Q: What is the target?

A: It is bacterial 6-carboxy-5,6,7,8-tetrahydropterin synthase, and the binder is a nanobody.

Q: These are the starting sequences.

Target: MIYVTRREVFSASHRLYNERWSDEKNEEVFGKCNNLYGHGHNYVLEITVAGNIDPETGYVIDTKLLKWIIRKNIIEKVDHKHLNLDVDFMKGIIPTAENIAVAFWNQIINKIPSGKLYSIKLYETENNYFEYKG

Nanobody: EVQLVESGGGLVQAGGSLRLFCAASGFTISTYAIAWLRQAPGKRREWVALIAIDGSTYYADSVKDRFTISRDNAKNTVSLQMNSLKPEDTAIYFCARSTESLGMLWGQGTQVTVSS

Co-folded model of the target and the binder:
């Protein structure tokens, strides 16, 4: 079993807000992450495909294809965007790192043509990441 | 038996067009992502185009805006329309899908030759 990882970077802003809660409860739960105008992160995204080496090509997955799947379905939709306001697949979702990782998985799970989607790692800071494995 | 069979290759002048077909038997083609790849003489097999399960399409930079991948669910086929062909498009063209063992199922390939 071989694991192939593609790493991408993007910048996005977001606000943590539950529309069913009062302003006071949102402030209590989310604190400064509830700032009305949002705040931003420089995210790192690592997407891993697991599979067997194909004897005809020597690849698990063509890495140029993996790049374009990730860029068209995730990066081009979120880079320099407000995750609450500008990203259709985030509508109705509180954009915590955990929820963002799940949403990114759902954007590409049915587009991987060889191997299988193994994991998504999302870094909001260089010291912490959130990993989703389906 | 599960198979992919490519057809539609041939000799064409530069600037011309060809349409390749990938016929599936033993499975429903729309339940898999289907890729076209090509192998030029002395070169490695390279990805050309993909149609995903949901019908979204992806192209290598070298063929973008010249090639169009499409799927006909009624005929259980995927096709590749190749326009504005160049001598560097000369290759054996293969269609492929994944297997349950996380490998690839390939057809036998169809030769495309573009003369100047």
């Amino acid at each position: 079993m071989i694991y192939v990882t593609r790493r991408e970077v993007f910048s996005a802003s977001h606000r943590l807000y539950n529309e069913r809660w009062s302003d006071e409860k949102n402030e209590e739960v989310f604190g400064k992450c509830n700032n009305l105008y949002g705040h931003g992160h420089n995210y790192v995204l690592e997407i891993t495909v697991a599979g067997n080496i194909d004897p005809e090509t020597g690849y698990v997955i063509d890495t140029k294809l993996l790049k374009w799947i990730i860029r068209k379905n995730i990066i081009e939709k979120v880079d320099h965007k407000h995750l609450n306001l500008d990203v259709d697949f985030m509508k109705g979702i509180i954009p915590t790192a955990e929820n963002i990782a799940v949403a990114f998985w759902n954007q590409i799970i049915n587009k991987i043509p060889s191997g299988k989607l193994y994991s998504i790692k999302l870094y909001e800071t260089e010291n912490n990441y959130f990993e989703y494995k389906g | 038996e599960v198979q992919l069979v490519e057809s539609g290759g041939g000799l064409v002048q530069a600037g011309g067009s060809l349409r390749l077909f990938c016929a599936a038997s033993g499975f429903t083609i729309s339940t898999y992502a289907i890729a076209w790849l090509r192998q030029a003489p002395g070169k490695r097999r390279e990805w050309v185009a993909l149609i995903a399960i949901d019908g979204s399409t992806y192209y290598a930079d070298s063929v973008k805006d010249r090639f169009t991948i499409s799927r006909d669910n009624a005929k259980n086929t995927v096709s590749l329309q190749m326009n504005s062909l160049k001598p560097e498009d000369t290759a054996i063209y293969f269609c492929a899908r994944s297997t349950e063992s996380l490998g690839m199922l390939w057809g036998q390939g169809t030769q495309v030759t573009v003369s100047s």

Where is the site?

A: Numbering each chain sequentially, without an antibody scheme, it covers the target's K64–N73 helix and loops around N52–D62 and N110–G115. Nothing here is measured in a lab: the structures are predicted, and each effect is judged from a computed interface score.

Q: What does S98→A/M104→I do in the binder's CDR3?

A: It is predicted to be beneficial and becomes the parent sequence. A98 keeps the backbone hydrogen bond to target P113 and adds packing on S114, while I104 meets target D54 and S114 as methionine does. Framework R44 and R45 gain hydrogen bonds to target Y59. Neither mutation can be credited alone.

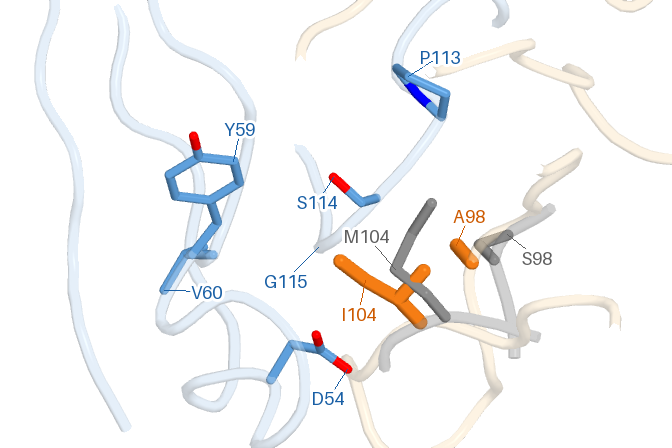
S98→A/M104→I near target D54, P113 and S114, with old side chains gray, new ones orange and the target blue. Throughout, dashed lines are the polar contacts of just the one model drawn; a bond that most other predictions lack is treated as absent in the text.

Q: And R97→Y/A98→R, also in CDR3?

A: Predicted affinity falls sharply, and no reliable pose emerges. R97 only grazes target P113, but A98 bonds to its backbone, where a long arginine may not fit.

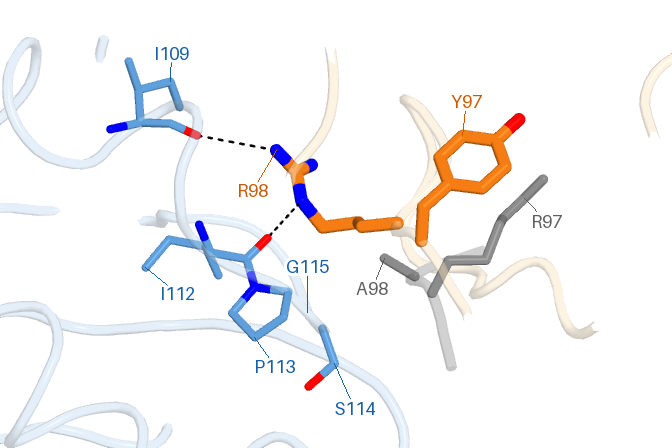
R97→Y/A98→R beside target I112, P113 and S114.

Q: What about A33→Y/I53→T, in CDR1 and CDR2?

A: This design is far inferior by the score, with an uncertain placement. In the parent sequence, A33 rests on target P113 and I53 on N110. Tyrosine could crowd the proline, and threonine offers less nonpolar surface.

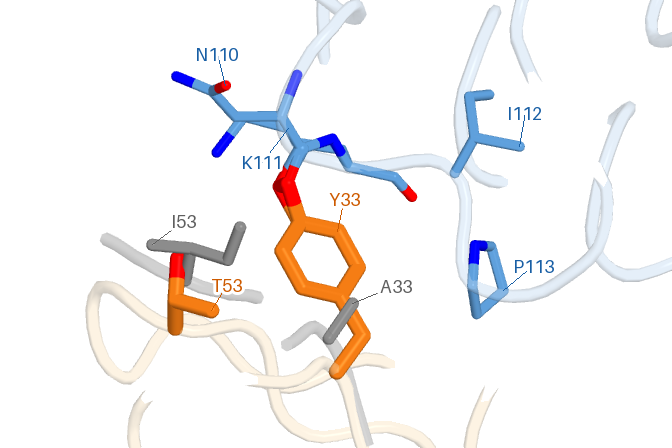
A33→Y/I53→T beside target N110 and P113.

Q: How does Y58→W/I104→R, in CDR2 and CDR3, compare?

A: It is expected to hurt badly, and leaves no dependable complex. Y58 lies against target K72, N73 and K111, hydrogen-bonding to N73, while I104 packs by target D54. Either larger replacement might disturb the fit.

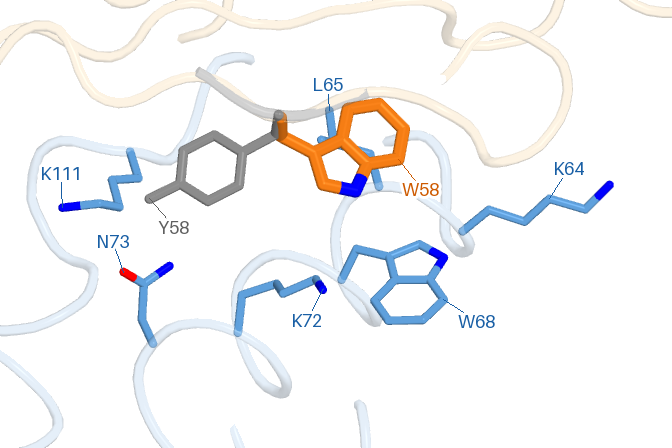
Y58→W overlaid on the parent pose, near target W68, K72 and N73.

Q: What happens with A98→P/L102→G in CDR3?

A: Predicted affinity is lower. Proline touches target P113 but, lacking an amide hydrogen, may be unable to make alanine's backbone bond, which disappears. Glycine keeps the backbone bond to target N52 but gives up leucine's packing on M1, G51 and K116. Binder R44 also loses its hydrogen bond to target Y59.

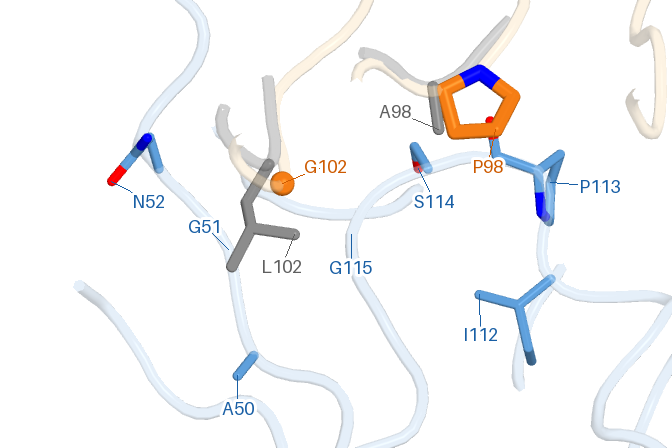
A98→P/L102→G near target G51, N52 and P113.

Q: And A52→K/I104→V, in CDR2 and CDR3?

A: The pair is predicted to be strongly deleterious, with no trustworthy pose. A52 touches target K111, so lysine could bring bulk and repulsion, while valine may fill less space by target S114.

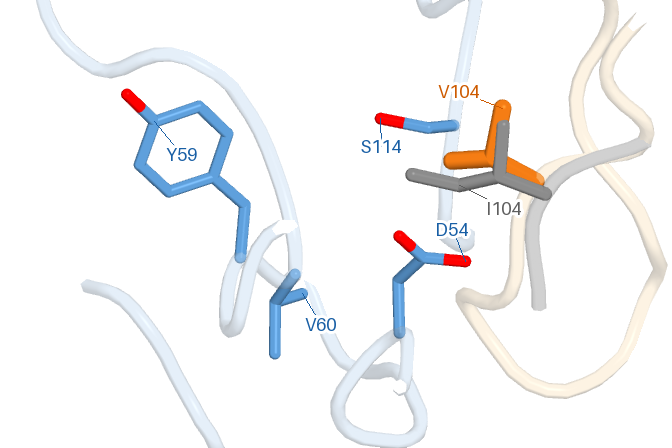
I104→V overlaid on the parent pose, near target D54 and S114.

Q: What does Y58→H do alone?

A: It is predicted to be neutral, so the parent sequence stays. Histidine retains the hydrogen bond to target N73 and packing on K72, but loses packing on N73 and K111. Gains elsewhere, including a backbone bond from binder I53 to target N110, may compensate.

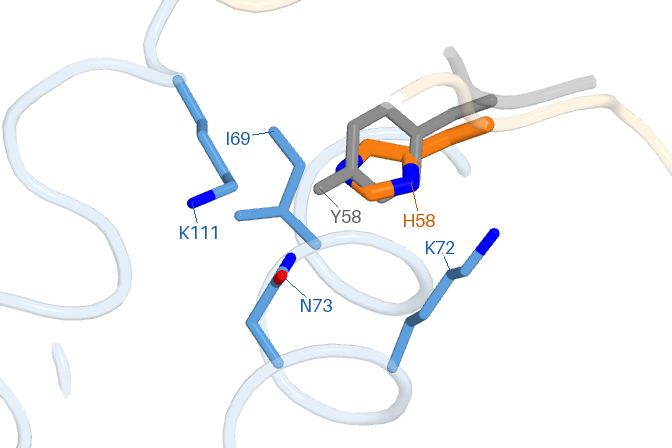
Y58→H beside target K72, N73 and K111.

Q: What about A33→M/L102→Q?

A: Predicted affinity is much lower, and the docking is unresolved. Methionine may be too long for alanine's spot on target P113, and glutamine puts a polar group where leucine meets target M1.

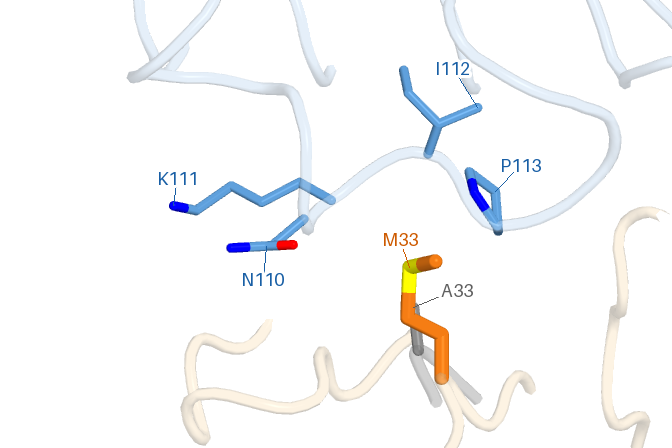
A33→M beside target K111 and P113.

Q: How does A33→Y/A52→Q fare?

A: It is inferior by the score and lacks a convincing pose. Both alanines sit against the target's K111–P113 stretch, which may leave little room for larger residues.

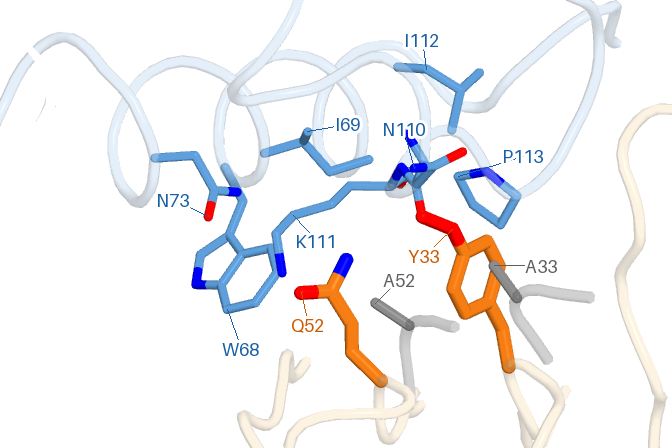
A33→Y/A52→Q near target N110, K111 and P113.

Q: And L102→G/I104→L?

A: Predicted affinity drops steeply. Glycine removes the side chain lying on target M1, G51 and K116, and leucine shifts the branching beside target S114. Without a reliable pose, the contacts cannot say which matters.

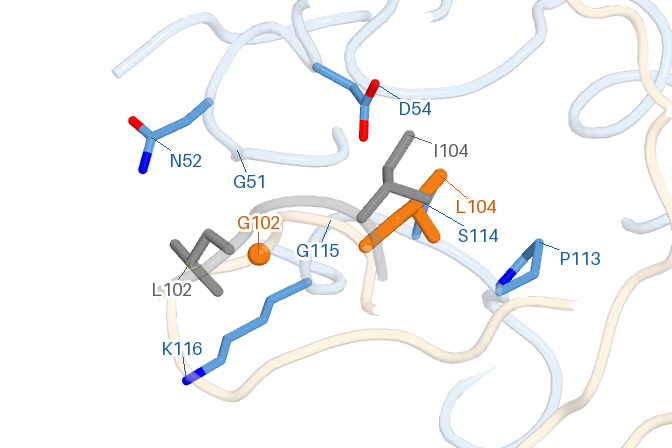
L102→G/I104→L near target G51, D54, S114 and K116.

Q: What comes of A33→M/L102→N?

A: It is expected to hurt greatly, with no settled placement. Asparagine replaces leucine's nonpolar contact with target M1 by an amide. Crowding at target P113 is also plausible, though position 33 never changes alone.

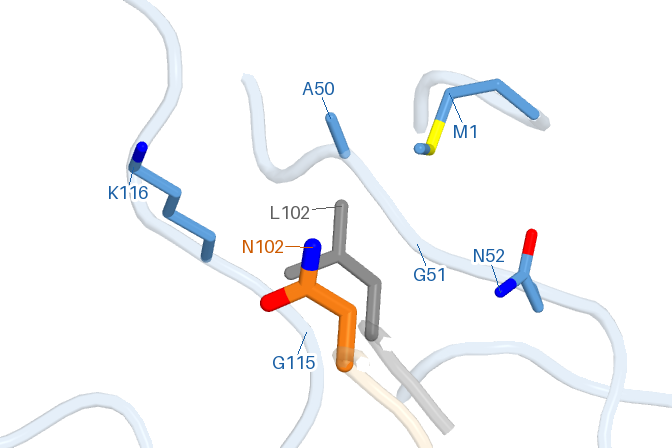
L102→N near target M1, G51 and K116.

Q: What about D54→F/Y58→R in CDR2?

A: The design is far inferior by the score, and its pose is doubtful. Phenylalanine cannot form binder D54's salt bridge to target K111, and arginine brings positive charge toward target K72 and K111.

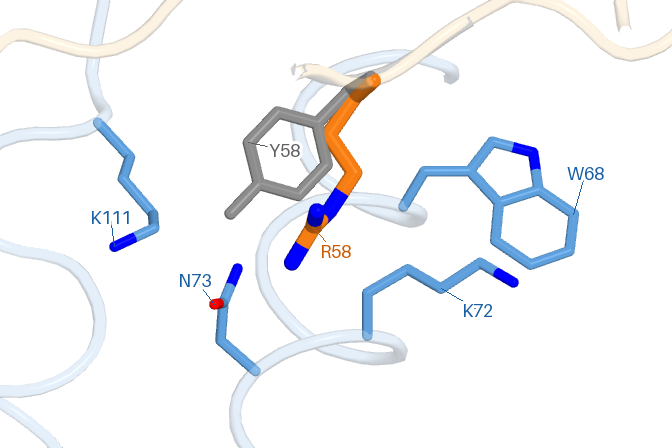
Y58→R overlaid on the parent pose, near target K72 and K111.

Q: And I53→V/S101→V, in CDR2 and CDR3?

A: These are predicted to be highly deleterious, leaving no credible pose. I53 packs on target N110 and S101 makes a backbone hydrogen bond with target N52. Valine could in principle preserve both, so the contacts don't explain the loss.

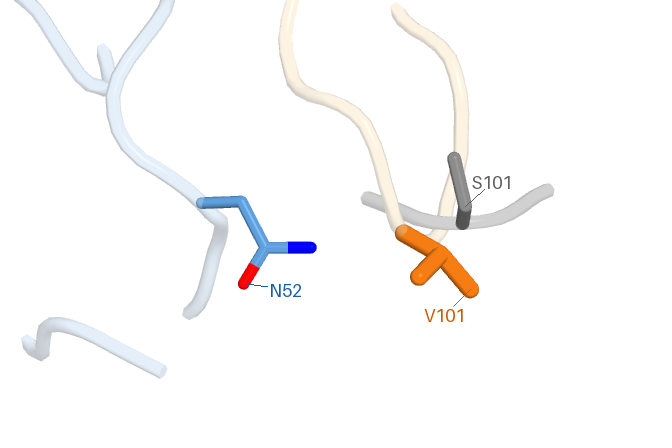
S101→V beside target N52.

Q: What does Y58→I do?

A: Predicted affinity rises sharply, and this becomes the parent sequence. Isoleucine gives up the hydrogen bond to target N73, keeps contact with K72 and packs on W68 and I69. A branched hydrocarbon probably suits this nonpolar helix face better than tyrosine or histidine. Binder A33 and A35 also gain contacts with target K111 and P113, respectively.

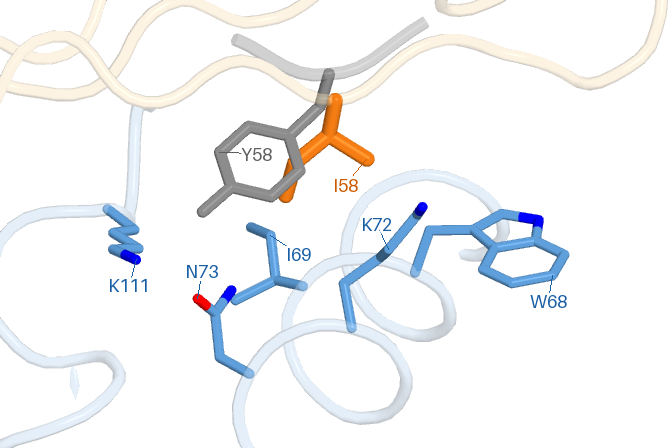
Y58→I beside target W68, I69, K72 and N73.

Q: And I58→S?

A: Predicted affinity is far lower. Serine makes no lasting target contact where isoleucine covers W68, I69 and K72. This suggests the position needs nonpolar packing, and that simply removing a ring is insufficient.

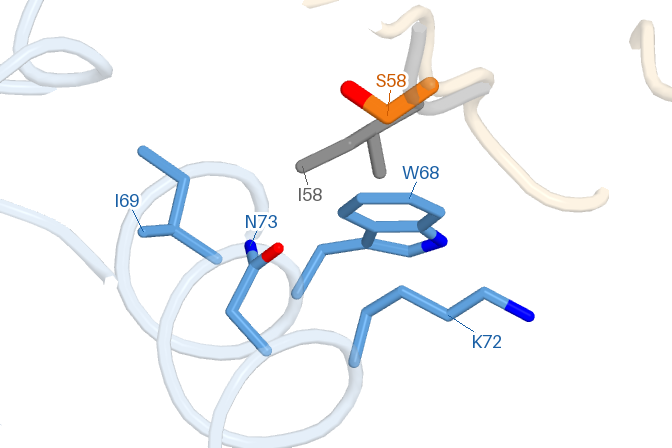
I58→S beside target W68, I69 and K72.

Q: What about A52→G/L102→G?

A: The pair is expected to help and becomes the parent sequence. G52 only brushes target N110 and K111, while G102 sheds leucine's packing but keeps the backbone bond to target N52. Binder A98 gains packing on target P113, so the loops may settle closer. L102→G also appears in two inferior designs, with different partner mutations and an earlier parent sequence, so its own effect is unclear.

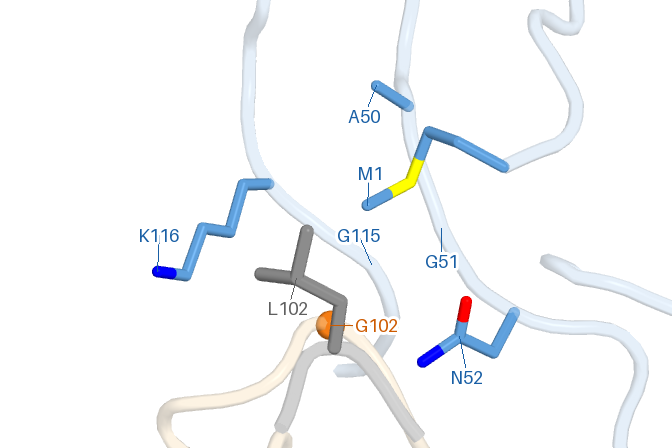
L102→G near target M1, G51, N52 and K116.

Q: How does E100→D/S101→D in CDR3 fare?

A: Predicted affinity is essentially unchanged, and the parent sequence stays. D100 makes a backbone hydrogen bond with target K116, which glutamate hardly reaches, and D101 keeps the one with target N52. Such bonds may depend little on the side chain.

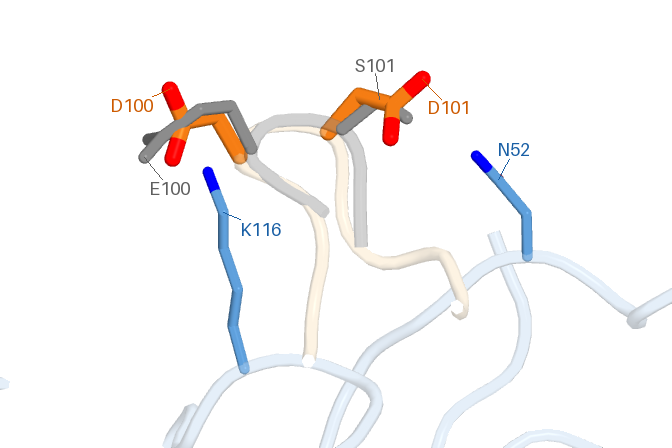
E100→D/S101→D beside target N52 and K116.

Q: Which design is best overall?

A: The one carrying A52→G/Y58→I/S98→A/L102→G/M104→I, which is far superior to the start by the score and has a confidently predicted interface.

Its sequence: EVQLVESGGGLVQAGGSLRLFCAASGFTISTYAIAWLRQAPGKRREWVALIGIDGSTIYADSVKDRFTISRDNAKNTVSLQMNSLKPEDTAIYFCARATESGGILWGQGTQVTVSS

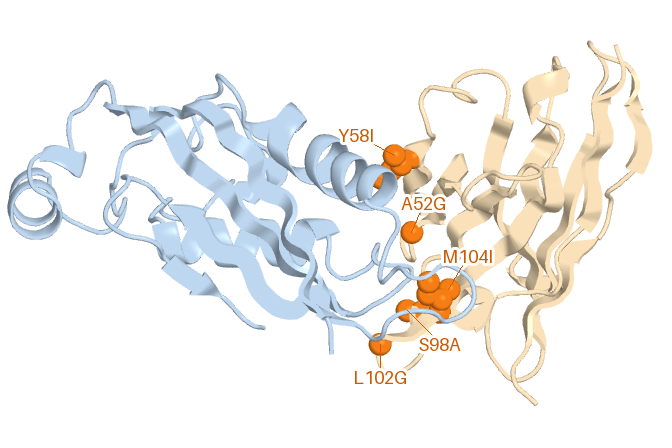
The final complex, with the target pale blue, the binder pale orange and side chains differing from the start as orange spheres.

Q: What does this target want from a binder?

A: The predictions favor nonpolar packing on the target's L65, W68 and I69, supplied by binder W47, L50 and I58. Isoleucine at 58 is the clearest single gain. Against the target's N110–S114 loop they favor small residues, with alanine at binder 33 and 98, glycine at 52 and isoleucine alongside at 104, though that evidence comes from paired mutations.

The best model also holds backbone bonds from binder 53, 98 and 101–102 to target N110, P113 and N52, respectively. Salt bridges join binder D54 to target K111 and binder R45 to target E56, and binder W106 hydrogen-bonds to target D54.

The predictions disfavor serine at binder 58 and, less certainly, bulk at 33, 52 or 98, proline at 98, and added positive charge facing the target's K72 and K111.